Building a minibinder against the RsmD methyltransferase

One phenylalanine stands out on this target: an aromatic ring on a strand, with a lysine on either side of it in sequence. The target is 16S rRNA (guanine(966)-N(2))-methyltransferase RsmD from Candidatus Legionella polyplacis, an enzyme that methylates a guanine of ribosomal RNA; the chain used here may be one domain of it. The binder is a minibinder of 75 residues. Structures and effects alike are computed from models of the interface, not measured by experiment.

Target sequence: MPNIKIIGGKYKGKIINFPNIKKLRPTLNFARERLFNWLLHDIKGSKCLDAFSGSGSLGFEAYSRGAKTITFIEISKKIFINLKRNALSFENNKFIIINGNAINFLKKKKKQFNIIFLDPPFKKKYINKFINTPILHQCLYKNGLLYTESNSAIMIDTNLWKQIKFKKKNNIFYGLYMKI
Starting binder: NPGVTVEFLLDENGDLVAPGKVIPSKKSKKSKKELKKEAKKEFEEYIKWQNKEHDEGEAPPLPKYGFSFKPLKKK

Co-folded model of the target and the binder:
Amino acid sequence: MPNIKIIGGKYKGKIINFPNIKKLRPTLNFARERLFNWLLHDIKGSKCLDAFSGSGSLGFEAYSRGAKTITFIEISKKIFINLKRNALSFENNKFIIINGNAINFLKKKKKQFNIIFLDPPFKKKYINKFINTPILHQCLYKNGLLYTESNSAIMIDTNLWKQIKFKKKNNIFYGLYMKI
Amino acid sequence: NPGVTVEFLLDENGDLVAPGKVIPSKKSKKSKKELKKEAKKEFEEYIKWQNKEHDEGEAPPLPKYGFSFKPLKKK
């Protein structure tokens, strides 16, 4: 059974198991370490969205590092059930776990999150379909943060987003953006 | 030109299709055609910058133009 290990925080070393599914790509360890170094001063007490949750690696790490609440959205029922199973092993969690489409869920939401993790499937240029939508932007509080992973260049709207951090490594584009 | 934003149109795949409109600044003295050309070049340079390996904390090119994106609507 494939797994990932929480890198830091209260649950450092905790094993998160997930099904061996061809499309399920957990964020690499060094990328998770980099992300949470970027978020060092923003993560504690935050309300986070893991919009394309997969294994939940980003959301569970965020909770371990002091996020207040995590909302997980996953379209695959099989992966969603796995997320719920892993979530039971976290004490006093404030998780919201949704089986559904991220855009449809967000259409009903306004200013609910401090941080959004946006790691859509690496098929086509999916990241560019989501990053500049008003729906996504509207769900962040003032000065809220958007994290992106992509296999293609990220086309940010400079009226919506200010680039805070960026890294390309191993053909993956990693971005951190602040809501304007 | 500070404060000028160029709006690009995107297809269903998120790819650039055509130049859109210019959102002018009162400070701009260039034609809309010239602004679109310069902004497109600057955007392409930014994309090229993204495609390189970067040192930690490396700053992107300092843009002169703002960029926005709008999906192309099918009729």
């Amino acid at each position: 059974m494939p797994n990932i290990k929480i890198i830091g925080g209260k649950y450092k070393g905790k094993i998160i198991n997930f099904p061996n599914i061809k499309k399920l790509r957990p964020t690499l360890n060094f990328a998770r370490e980099r992300l949470f170094n970027w978020l060092l001063h923003d993560i504690k007490g935050s309300k986070c969205l893991d919009a394309f949750s997969g294994s939940g690696s980003l959301g569970f790490e965020a909770y371990s590092r002091g996020a207040k609440t995590i909302t997980f959205i996953e379209i695959s029922k099989k992966i969603f059930i796995n997320l719920k199973r892993n979530a039971l092993s976290f004490e006093n969690n404030k998780f919201i776990i949704i089986n559904g489409n991220a855009i449809n869920f967000l259409k009903k939401k306004k200013k609910q999150f401090n941080i959004i993790f946006l790691d859509p499937p690496f098929k086509k240029k999916y990241i560019n379909k989501f990053i500049n939508t008003p729906i996504l932007h509207q769900c962040l509080y003032k000065n809220g943060l958007l994290y992106t992973e992509s296999n293609s260049a990220i086309m940010i709207d400079t009226n919506l987003w200010k680039q805070i951090k960026f890294k390309k490594k191993n053909n993956i584009f990693y971005g951190l953006y602040m809501k304007i | 030109n500070p404060g000028v934003t160029v709006e690009f149109l995107l297809d269903e795949n998120g790819d650039l299709v055509a130049p859109g409109k210019v959102i002018p600044s009162k400070k701009s003295k260039k034609s809309k055609k010239e602004l679109k050309k310069e902004a497109k070049k600057e955007f392409e340079e930014y994309i090229k910058w993204q495609n390189k390996e970067h040192d930690e904390g490396e700053a992107p090119p300092l843009p002169k133009y703002g960029f926005s994106f709008k999906p192309l609507k099918k009729k």

The phenylalanine is F166 of the target. In the starting model, W49, Q50 and H54 of the binder lie against it. Close by, the target's M155 offers a nonpolar surface to the binder's L10, F43 and F69, and its K125 pairs with the binder's D15. Each candidate below changes the template, which is the best design so far, and its edits are kept only if it is predicted to bind better.

Does a candidate with D15A, Q50K and S68K leave binding intact? In the template, D15, in a loop, forms a salt bridge with target K125. Q50, on helix 1, packs against target A153, I154, F166 and F173, and its side chain hydrogen-bonds to the backbone of I154. S68, on strand 3, only grazes D157 and N159.

No, it is predicted to impair binding badly, and the template stays. The model gives no dependable placement for the new side chains. K50 would bring a positive charge among mostly nonpolar neighbours, which probably hurts, but D15A also gives up a charge pair, so the blame can't be divided.

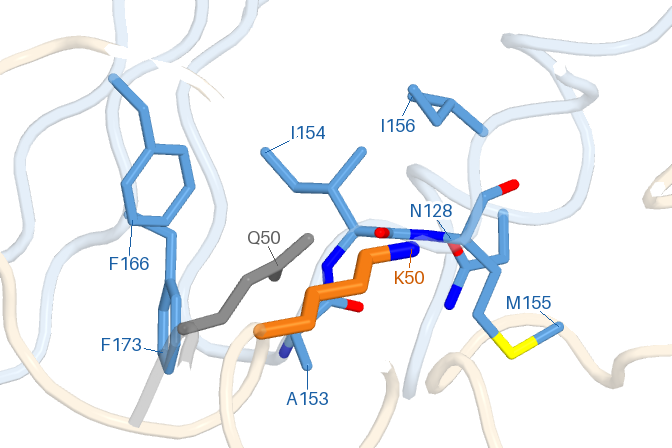
Close-up of Q50K laid onto the earlier design's pose, with the old side chain gray, the new one orange, and target residues including A153, I154, F166 and F173 blue. Throughout, dashed lines are the polar contacts of just the one model drawn; the text goes by what most predictions agree on, which may be fewer bonds.

Which direction does predicted binding move with L10I and F69T? L10, on strand 1, packs against target M155. F69, on strand 3, covers M155, I156 and D157, and its backbone hydrogen-bonds to D157.

Downward, by a clear margin, so neither edit is kept. The new contacts can't be read with confidence. Threonine is smaller and more polar than phenylalanine, so T69 probably covers the nonpolar surface less well; what L10I contributes is unknown.

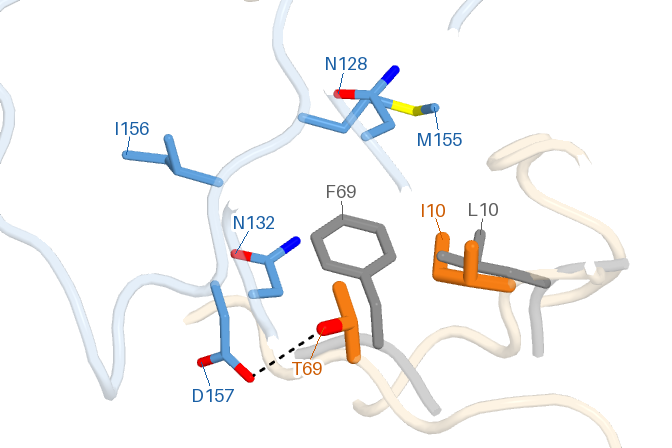
Close-up of F69T and L10I, with target residues N128, N132, M155, I156 and D157.

I'd welcome your opinion on whether H54G, P60L and S68R together push the affinity of the binder up or down. H54, in the loop after helix 1, packs against target F166, and its backbone hydrogen-bonds to K167. P60, in the same loop, grazes Q163, and S68 lies lightly against D157 and N159.

Down, the prediction says, and clearly; the template is unchanged. No reliable pose shows where the new residues go. Glycine has no side chain to lay against F166, which is a likely part of the loss.

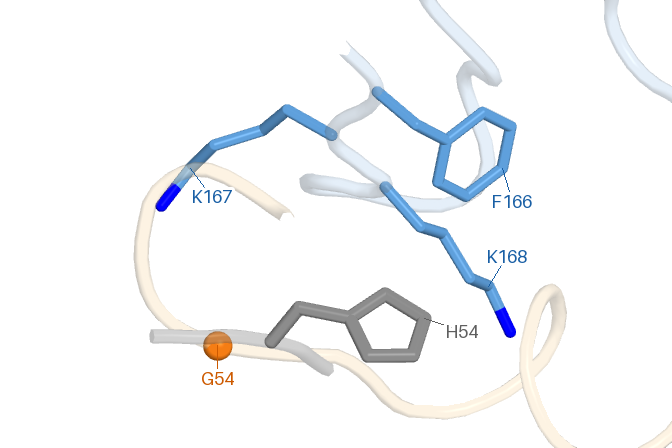
Close-up of H54G, with target residues F166, K167 and K168.

True or false: the candidate with L10Q and Q50N is predicted to bind the target less tightly than the template does. L10 still packs against target M155, and Q50 still fills the space among A153, I154, F166 and F173 while bonding to the backbone of I154.

True, and the predicted drop is large. The template stands. The model is too uncertain to show new contacts, but N50 keeps the amide on a shorter side chain, so it may not reach as far. L10Q, which sets a polar group near M155, may share the blame.

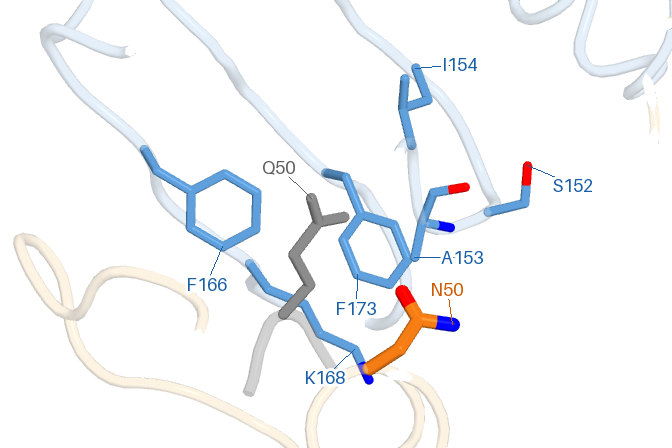
Close-up of Q50N, with target residues S152, A153, I154, F166, K168 and F173.

Do G14Y and P60I weaken or strengthen the predicted association of the binder with the target? G14, in a loop, brushes target N128 and M155. P60 has only a light touch on Q163.

They strengthen it clearly, and both edits are carried forward. Y14 now packs against N128 and K129, and I60 against Q163 and K165. The binder's E53, itself unedited, gains contact with K169. Larger side chains where there was little contact probably explain the gain, though the two edits can't be ranked.

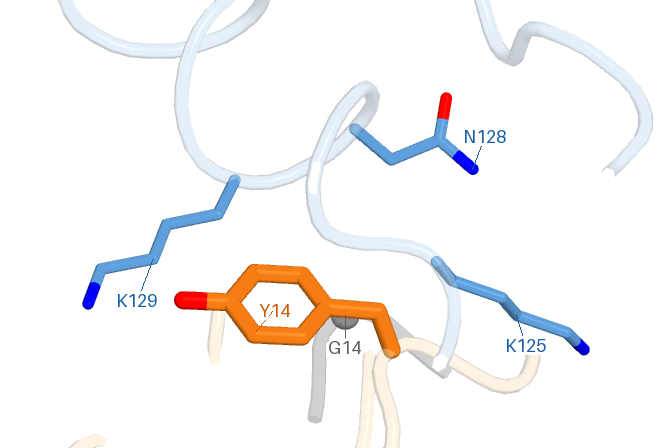
Close-up of G14Y, with target residues K125, N128 and K129.

Does a candidate with N13D and A59Q leave binding intact? N13, in the loop beside Y14, grazes target K124 and K125. A59, next to I60, has no lasting contact with the target.

No, the predicted loss is large, and the template keeps N13 and A59. No trustworthy pose emerges. The contacts don't explain the result: a negative charge near two lysines might have been expected to help.

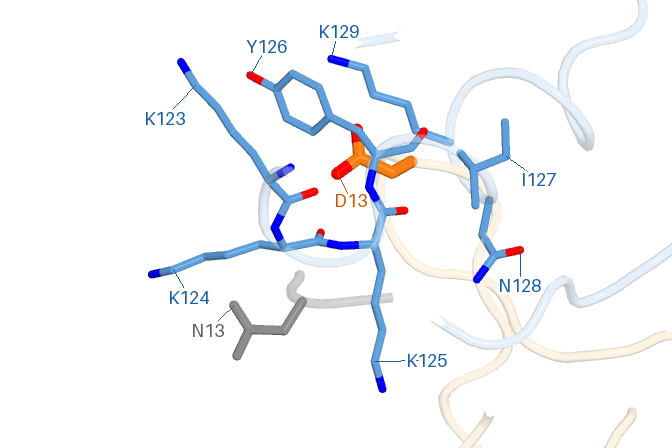
Close-up of N13D laid onto the earlier design's pose, with target residues K123 to K129.

Which direction does predicted binding move with E12D, F43L and E56D? E12, in a loop, has no lasting contact. F43, on helix 1, packs against target M155. E56, in the loop after the helix, packs against R34, forms a salt bridge with it and hydrogen-bonds to W38.

Upward, clearly, and all three edits join the template. D12 grazes K124, L43 loses steady contact, and D56 now pairs with K167. Elsewhere, N13 gains a backbone-to-backbone hydrogen bond with K125, and Y14 moves off N128 to reach K125 and Y126, while E53 loses its contacts with K169 and N170. The gains around N13 and Y14 may outweigh the losses, but the contacts don't show which edit matters.

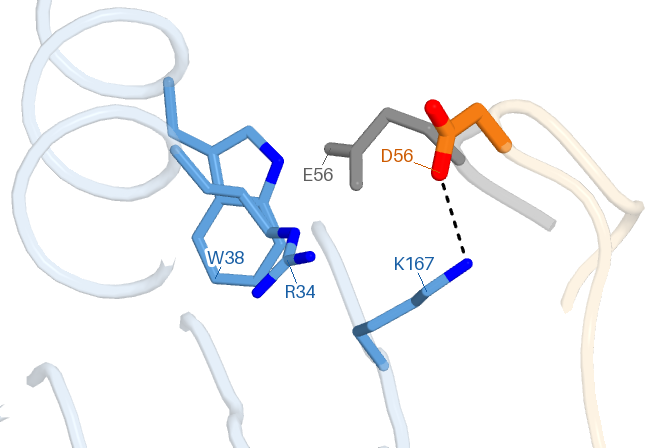
Close-up of E56D, with target residues R34, W38 and K167.

I'd welcome your opinion on whether S68R with F69V pushes the affinity of the binder up or down. S68 grazes target D157. F69 now packs against N132 as well as M155, I156 and D157.

Down, and by a lot, according to the prediction; the template is kept. R68 still only grazes D157, and V69 holds on to N132 alone. The binder also loses N13's bond with K125, I47's contact with A153 and I60's with I164. Valine is much smaller than phenylalanine, which probably accounts for the lost cover at position 69.

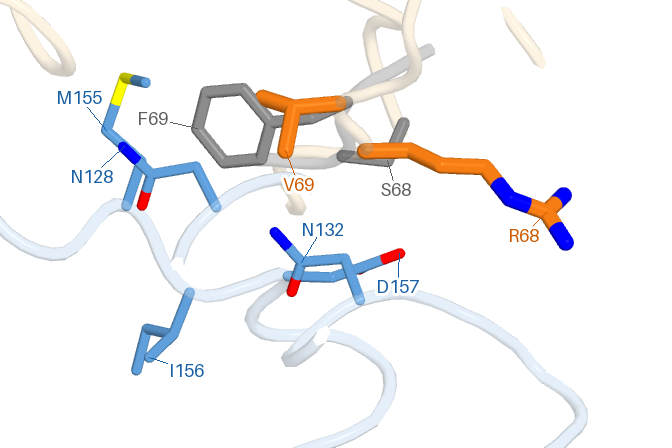
Close-up of F69V and S68R, with target residues N128, N132, M155, I156 and D157.

True or false: the candidate with N13D, E44K and F67W is predicted to bind the target less tightly than the template does. N13 packs against target K124 and shares a backbone-to-backbone hydrogen bond with K125. E44, on helix 1, touches nothing steadily. F67, on strand 3, packs against T158 and pairs with its backbone.

True, it is predicted to bind much less tightly, and the template doesn't change. The pose is again too unsure to read. N13D has now been in two poor candidates with different partners, which makes it suspect, but charge gives no reason for it, and E44K or F67W could be at fault here.

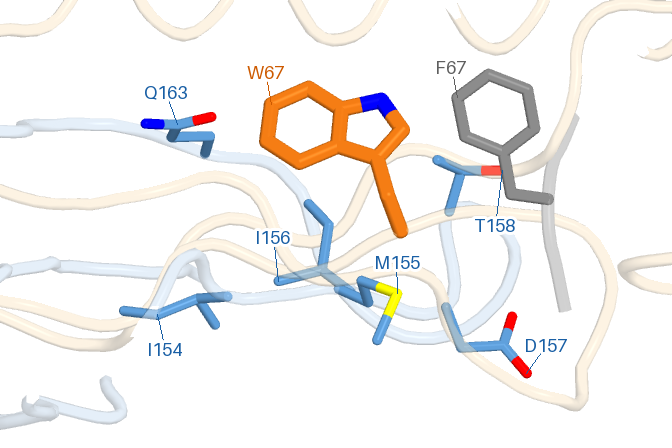
Close-up of F67W laid onto the earlier design's pose, with target residues I154, M155, I156, D157, T158 and Q163.

Does a candidate with A59Q, I60P and F67W weaken or strengthen the predicted association of the binder with the target? A59 has no steady contact. I60 packs against target Q163, I164 and K165, and I60P restores the starting residue. F67 packs against T158 and pairs with its backbone.

It strengthens it clearly, and the three edits are carried forward. The side chain of Q59 hydrogen-bonds to the backbone of Q163, P60 keeps only Q163, and W67 retains all of F67's contacts. Elsewhere, L43 reaches M155, Y46 reaches I156 and W49 reaches Q163, while N51 loses a bond to K168 and D56 its salt bridge with K167. The new bond from Q59 is a likely help, but it can't be given sole credit.

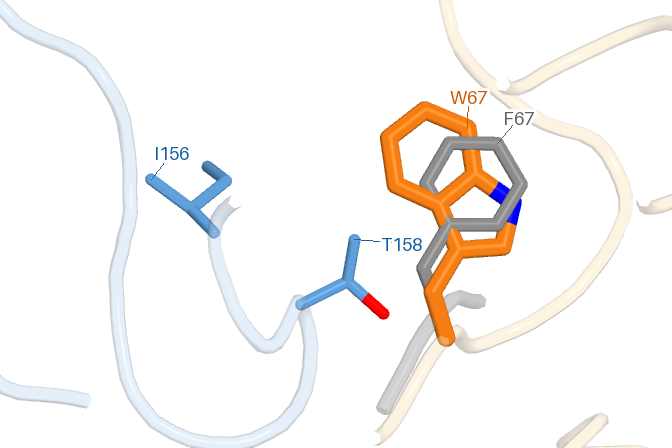
Close-up of F67W, with target residues I156 and T158.

Do L43K, H54F and Q59D leave binding intact? L43 now packs against target M155, H54 packs against F166 with its backbone bonded to K167, and the side chain of Q59 bonds to the backbone of Q163.

No, binding is predicted to be badly impaired, so the template stays. The new side chains have no settled positions. A lysine at position 43 would put a charge against nonpolar M155, a plausible cause, though the other two edits may matter as much.

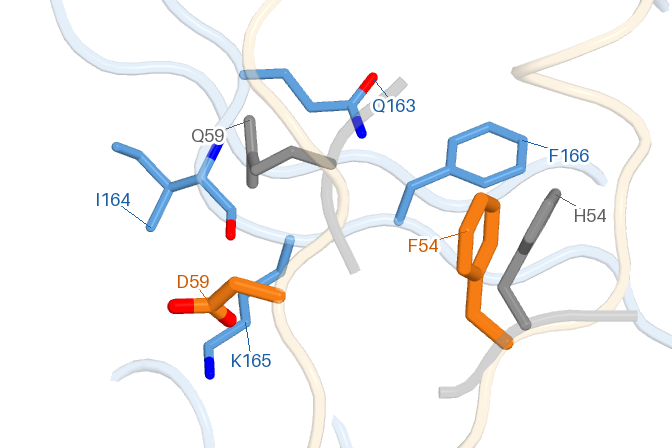
Close-up of H54F and Q59D laid onto the earlier design's pose, with target residues Q163, I164, K165 and F166.

Which direction does predicted binding move with I47H and D56E? I47, on helix 1, packs against target A153 and M155. D56 now forms a salt bridge with R34, hydrogen-bonds to and packs against W38, and pairs with F166 backbone to backbone.

Downward, clearly, and neither edit is kept. Yet H47 touches the same two residues, and E56 keeps every bond while packing against R34, W38 and K167. What disappears is nearby: L43's contact with M155 and the backbone bond from H54 to K167. The direct contacts of the edited residues don't explain the loss.

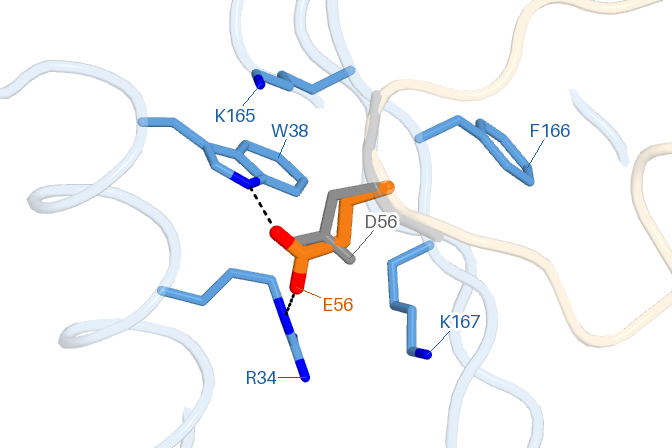
Close-up of D56E, with target residues R34, W38, K165, F166 and K167.

I'd welcome your opinion on whether N13T, L16E and E53M push the affinity of the binder up or down. N13 packs against target K124 and bonds to K125 through its backbone. L16, in a loop, packs against M155, and E53, just after helix 1, forms a salt bridge with K167.

Down, with a large predicted loss; the template holds. No confident contacts can be listed. Misplaced charge is a reasonable guess, since M53 can't pair with K167 and E16 would set a charge beside M155.

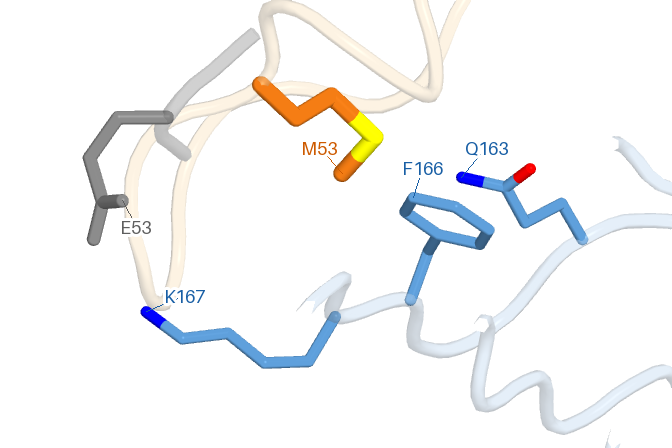
Close-up of E53M laid onto the earlier design's pose, with target residues Q163, F166 and K167.

True or false: the candidate with Y14S, L43V and D56S is predicted to bind the target less tightly than the template does. Y14 packs against target K125, Y126 and K129, with its backbone bonded to N128. L43 packs against M155, and D56 holds R34 and W38.

True, and much less tightly, so all three residues stay as they were. The new pose is unclear. All three edits shrink the side chain, and S56 also lacks the charge to pair with R34, so lost contact is the likely theme.

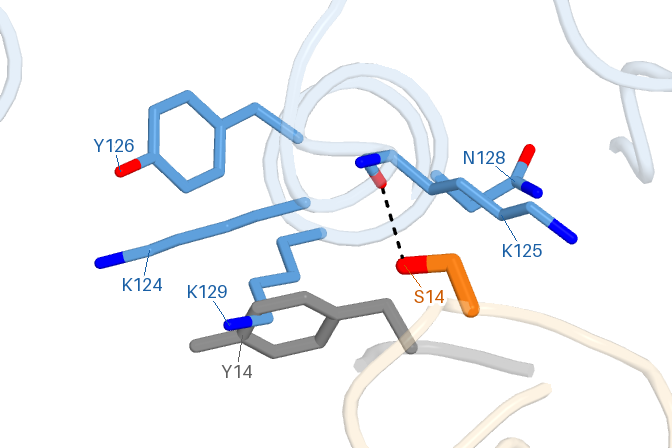
Close-up of Y14S, with target residues K124, K125, Y126, N128 and K129.

Does a candidate with D12L, Y46F and S68D weaken or strengthen the predicted association of the binder with the target? D12 grazes target K124. Y46, on helix 1, packs against I156 and hydrogen-bonds to Q163. S68 grazes D157.

It weakens it severely, and the template remains. L12 still grazes K124, and F46 keeps I156 but loses the bond to Q163. D68 sits close to D157, where two negative charges probably repel. T5's bond to N159, N13's contact with K124 and L43's with M155 also go, so no single edit can be blamed.

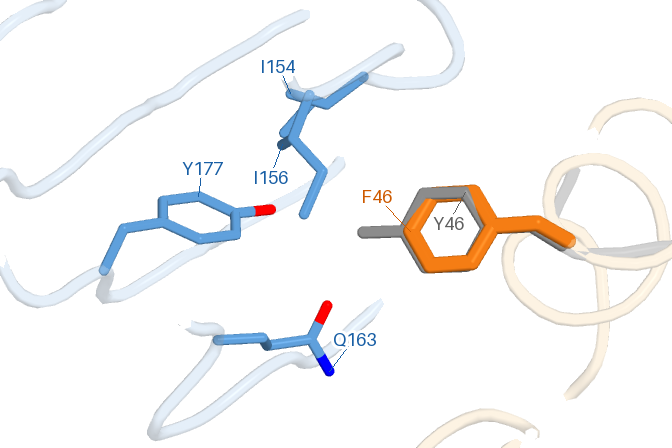
Close-up of Y46F, with target residues I154, I156, Q163 and Y177.

Does binding stay intact with Y46A, Q50E and P60D? Y46 and Q50 keep the contacts already described, with target I156 and Q163 for the first and A153, I154, F166 and F173 for the second. P60 packs against Q163.

No, the predicted damage is large, and none of the edits is kept. The model doesn't settle on a pose. E50 is about the size of Q50 but carries a negative charge, which probably suits those mostly nonpolar neighbours poorly; A46 also gives up the ring and its hydroxyl.

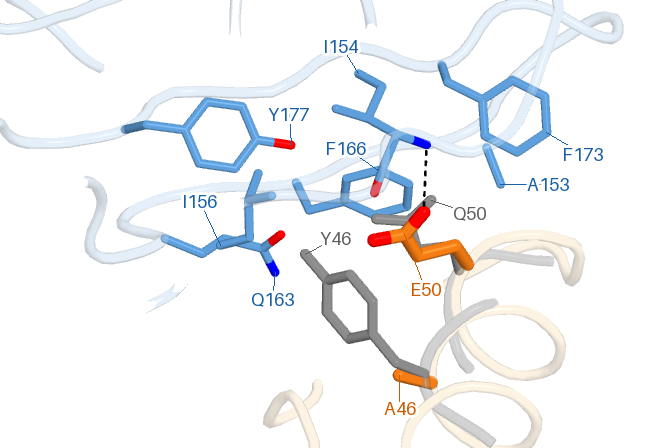
Close-up of Q50E and Y46A, with target residues A153, I154, I156, Q163, F166, F173 and Y177.

Which direction does predicted binding move with L10A, D56S and P60L? L10 now only grazes target N128 and M155. D56 pairs with R34 and bonds to W38, and P60 packs against Q163.

Downward, by a large margin, and the template is unchanged. No new contacts can be read reliably. As before, S56 has no charge to offer R34, a likely cost, though L10A and P60L may add to it.

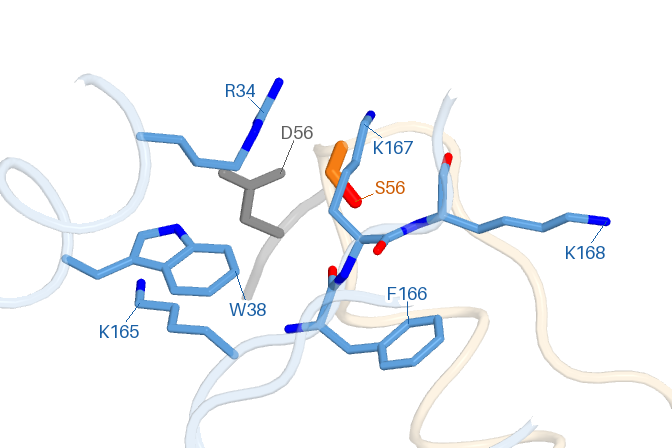
Close-up of D56S laid onto the earlier design's pose, with target residues R34, W38, K165, F166, K167 and K168.

The best design overall is therefore the candidate that brought in A59Q, I60P and F67W on top of the earlier gains. It is predicted to bind far better than the start, from which it differs by E12D, G14Y, F43L, E56D, A59Q and F67W.

Final binder: NPGVTVEFLLDDNYDLVAPGKVIPSKKSKKSKKELKKEAKKELEEYIKWQNKEHDDGEQPPLPKYGWSFKPLKKK

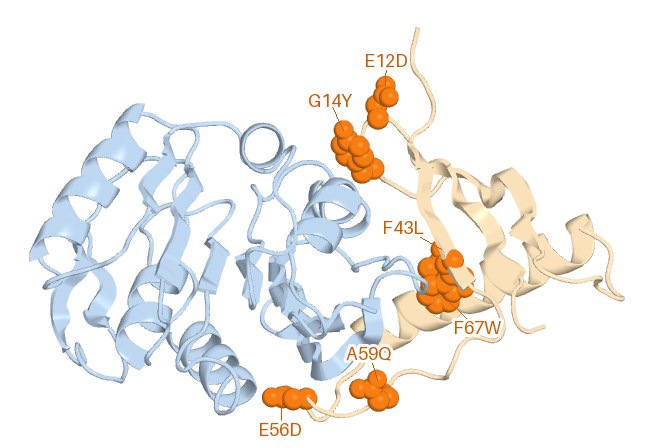
The whole final complex, with the target pale blue, the binder pale orange, and the side chains that differ from the start as orange spheres.

What does this target want from a binder? The predictions favor a neutral, full-length amide at position 50, between A153, I154, F166 and F173: lysine, asparagine and glutamate there all came with large losses, though always beside other edits. They favor a large aromatic at 69 over M155 and its neighbours, where threonine and valine did poorly, and a tyrosine at 46, which can both pack on I156 and bond to Q163. At 43, leucine is favored over lysine or valine, and at 10, no replacement for leucine was in a successful candidate.

Around the target's positive charges, acidic side chains look useful at 15, facing K125, at 53, facing K167, and at 56, facing R34. Aspartate at 56 came with a gain, while glutamate and serine there came with losses. Tyrosine is favored at 14, beside K125, Y126 and K129. At 59, glutamine can bond to the backbone of Q163, and tryptophan at 67 keeps the pairing with T158.

The predictions advise against charge beside M155, small side chains where aromatics cover the surface, and changes at 13 or 68, where every candidate with an edit fared worse. Charge alone doesn't explain those two positions: aspartate near the lysines at 13, and lysine or arginine near D157 at 68, both look sensible on paper. Because the edits came in groups, each lesson is a lead to test one change at a time.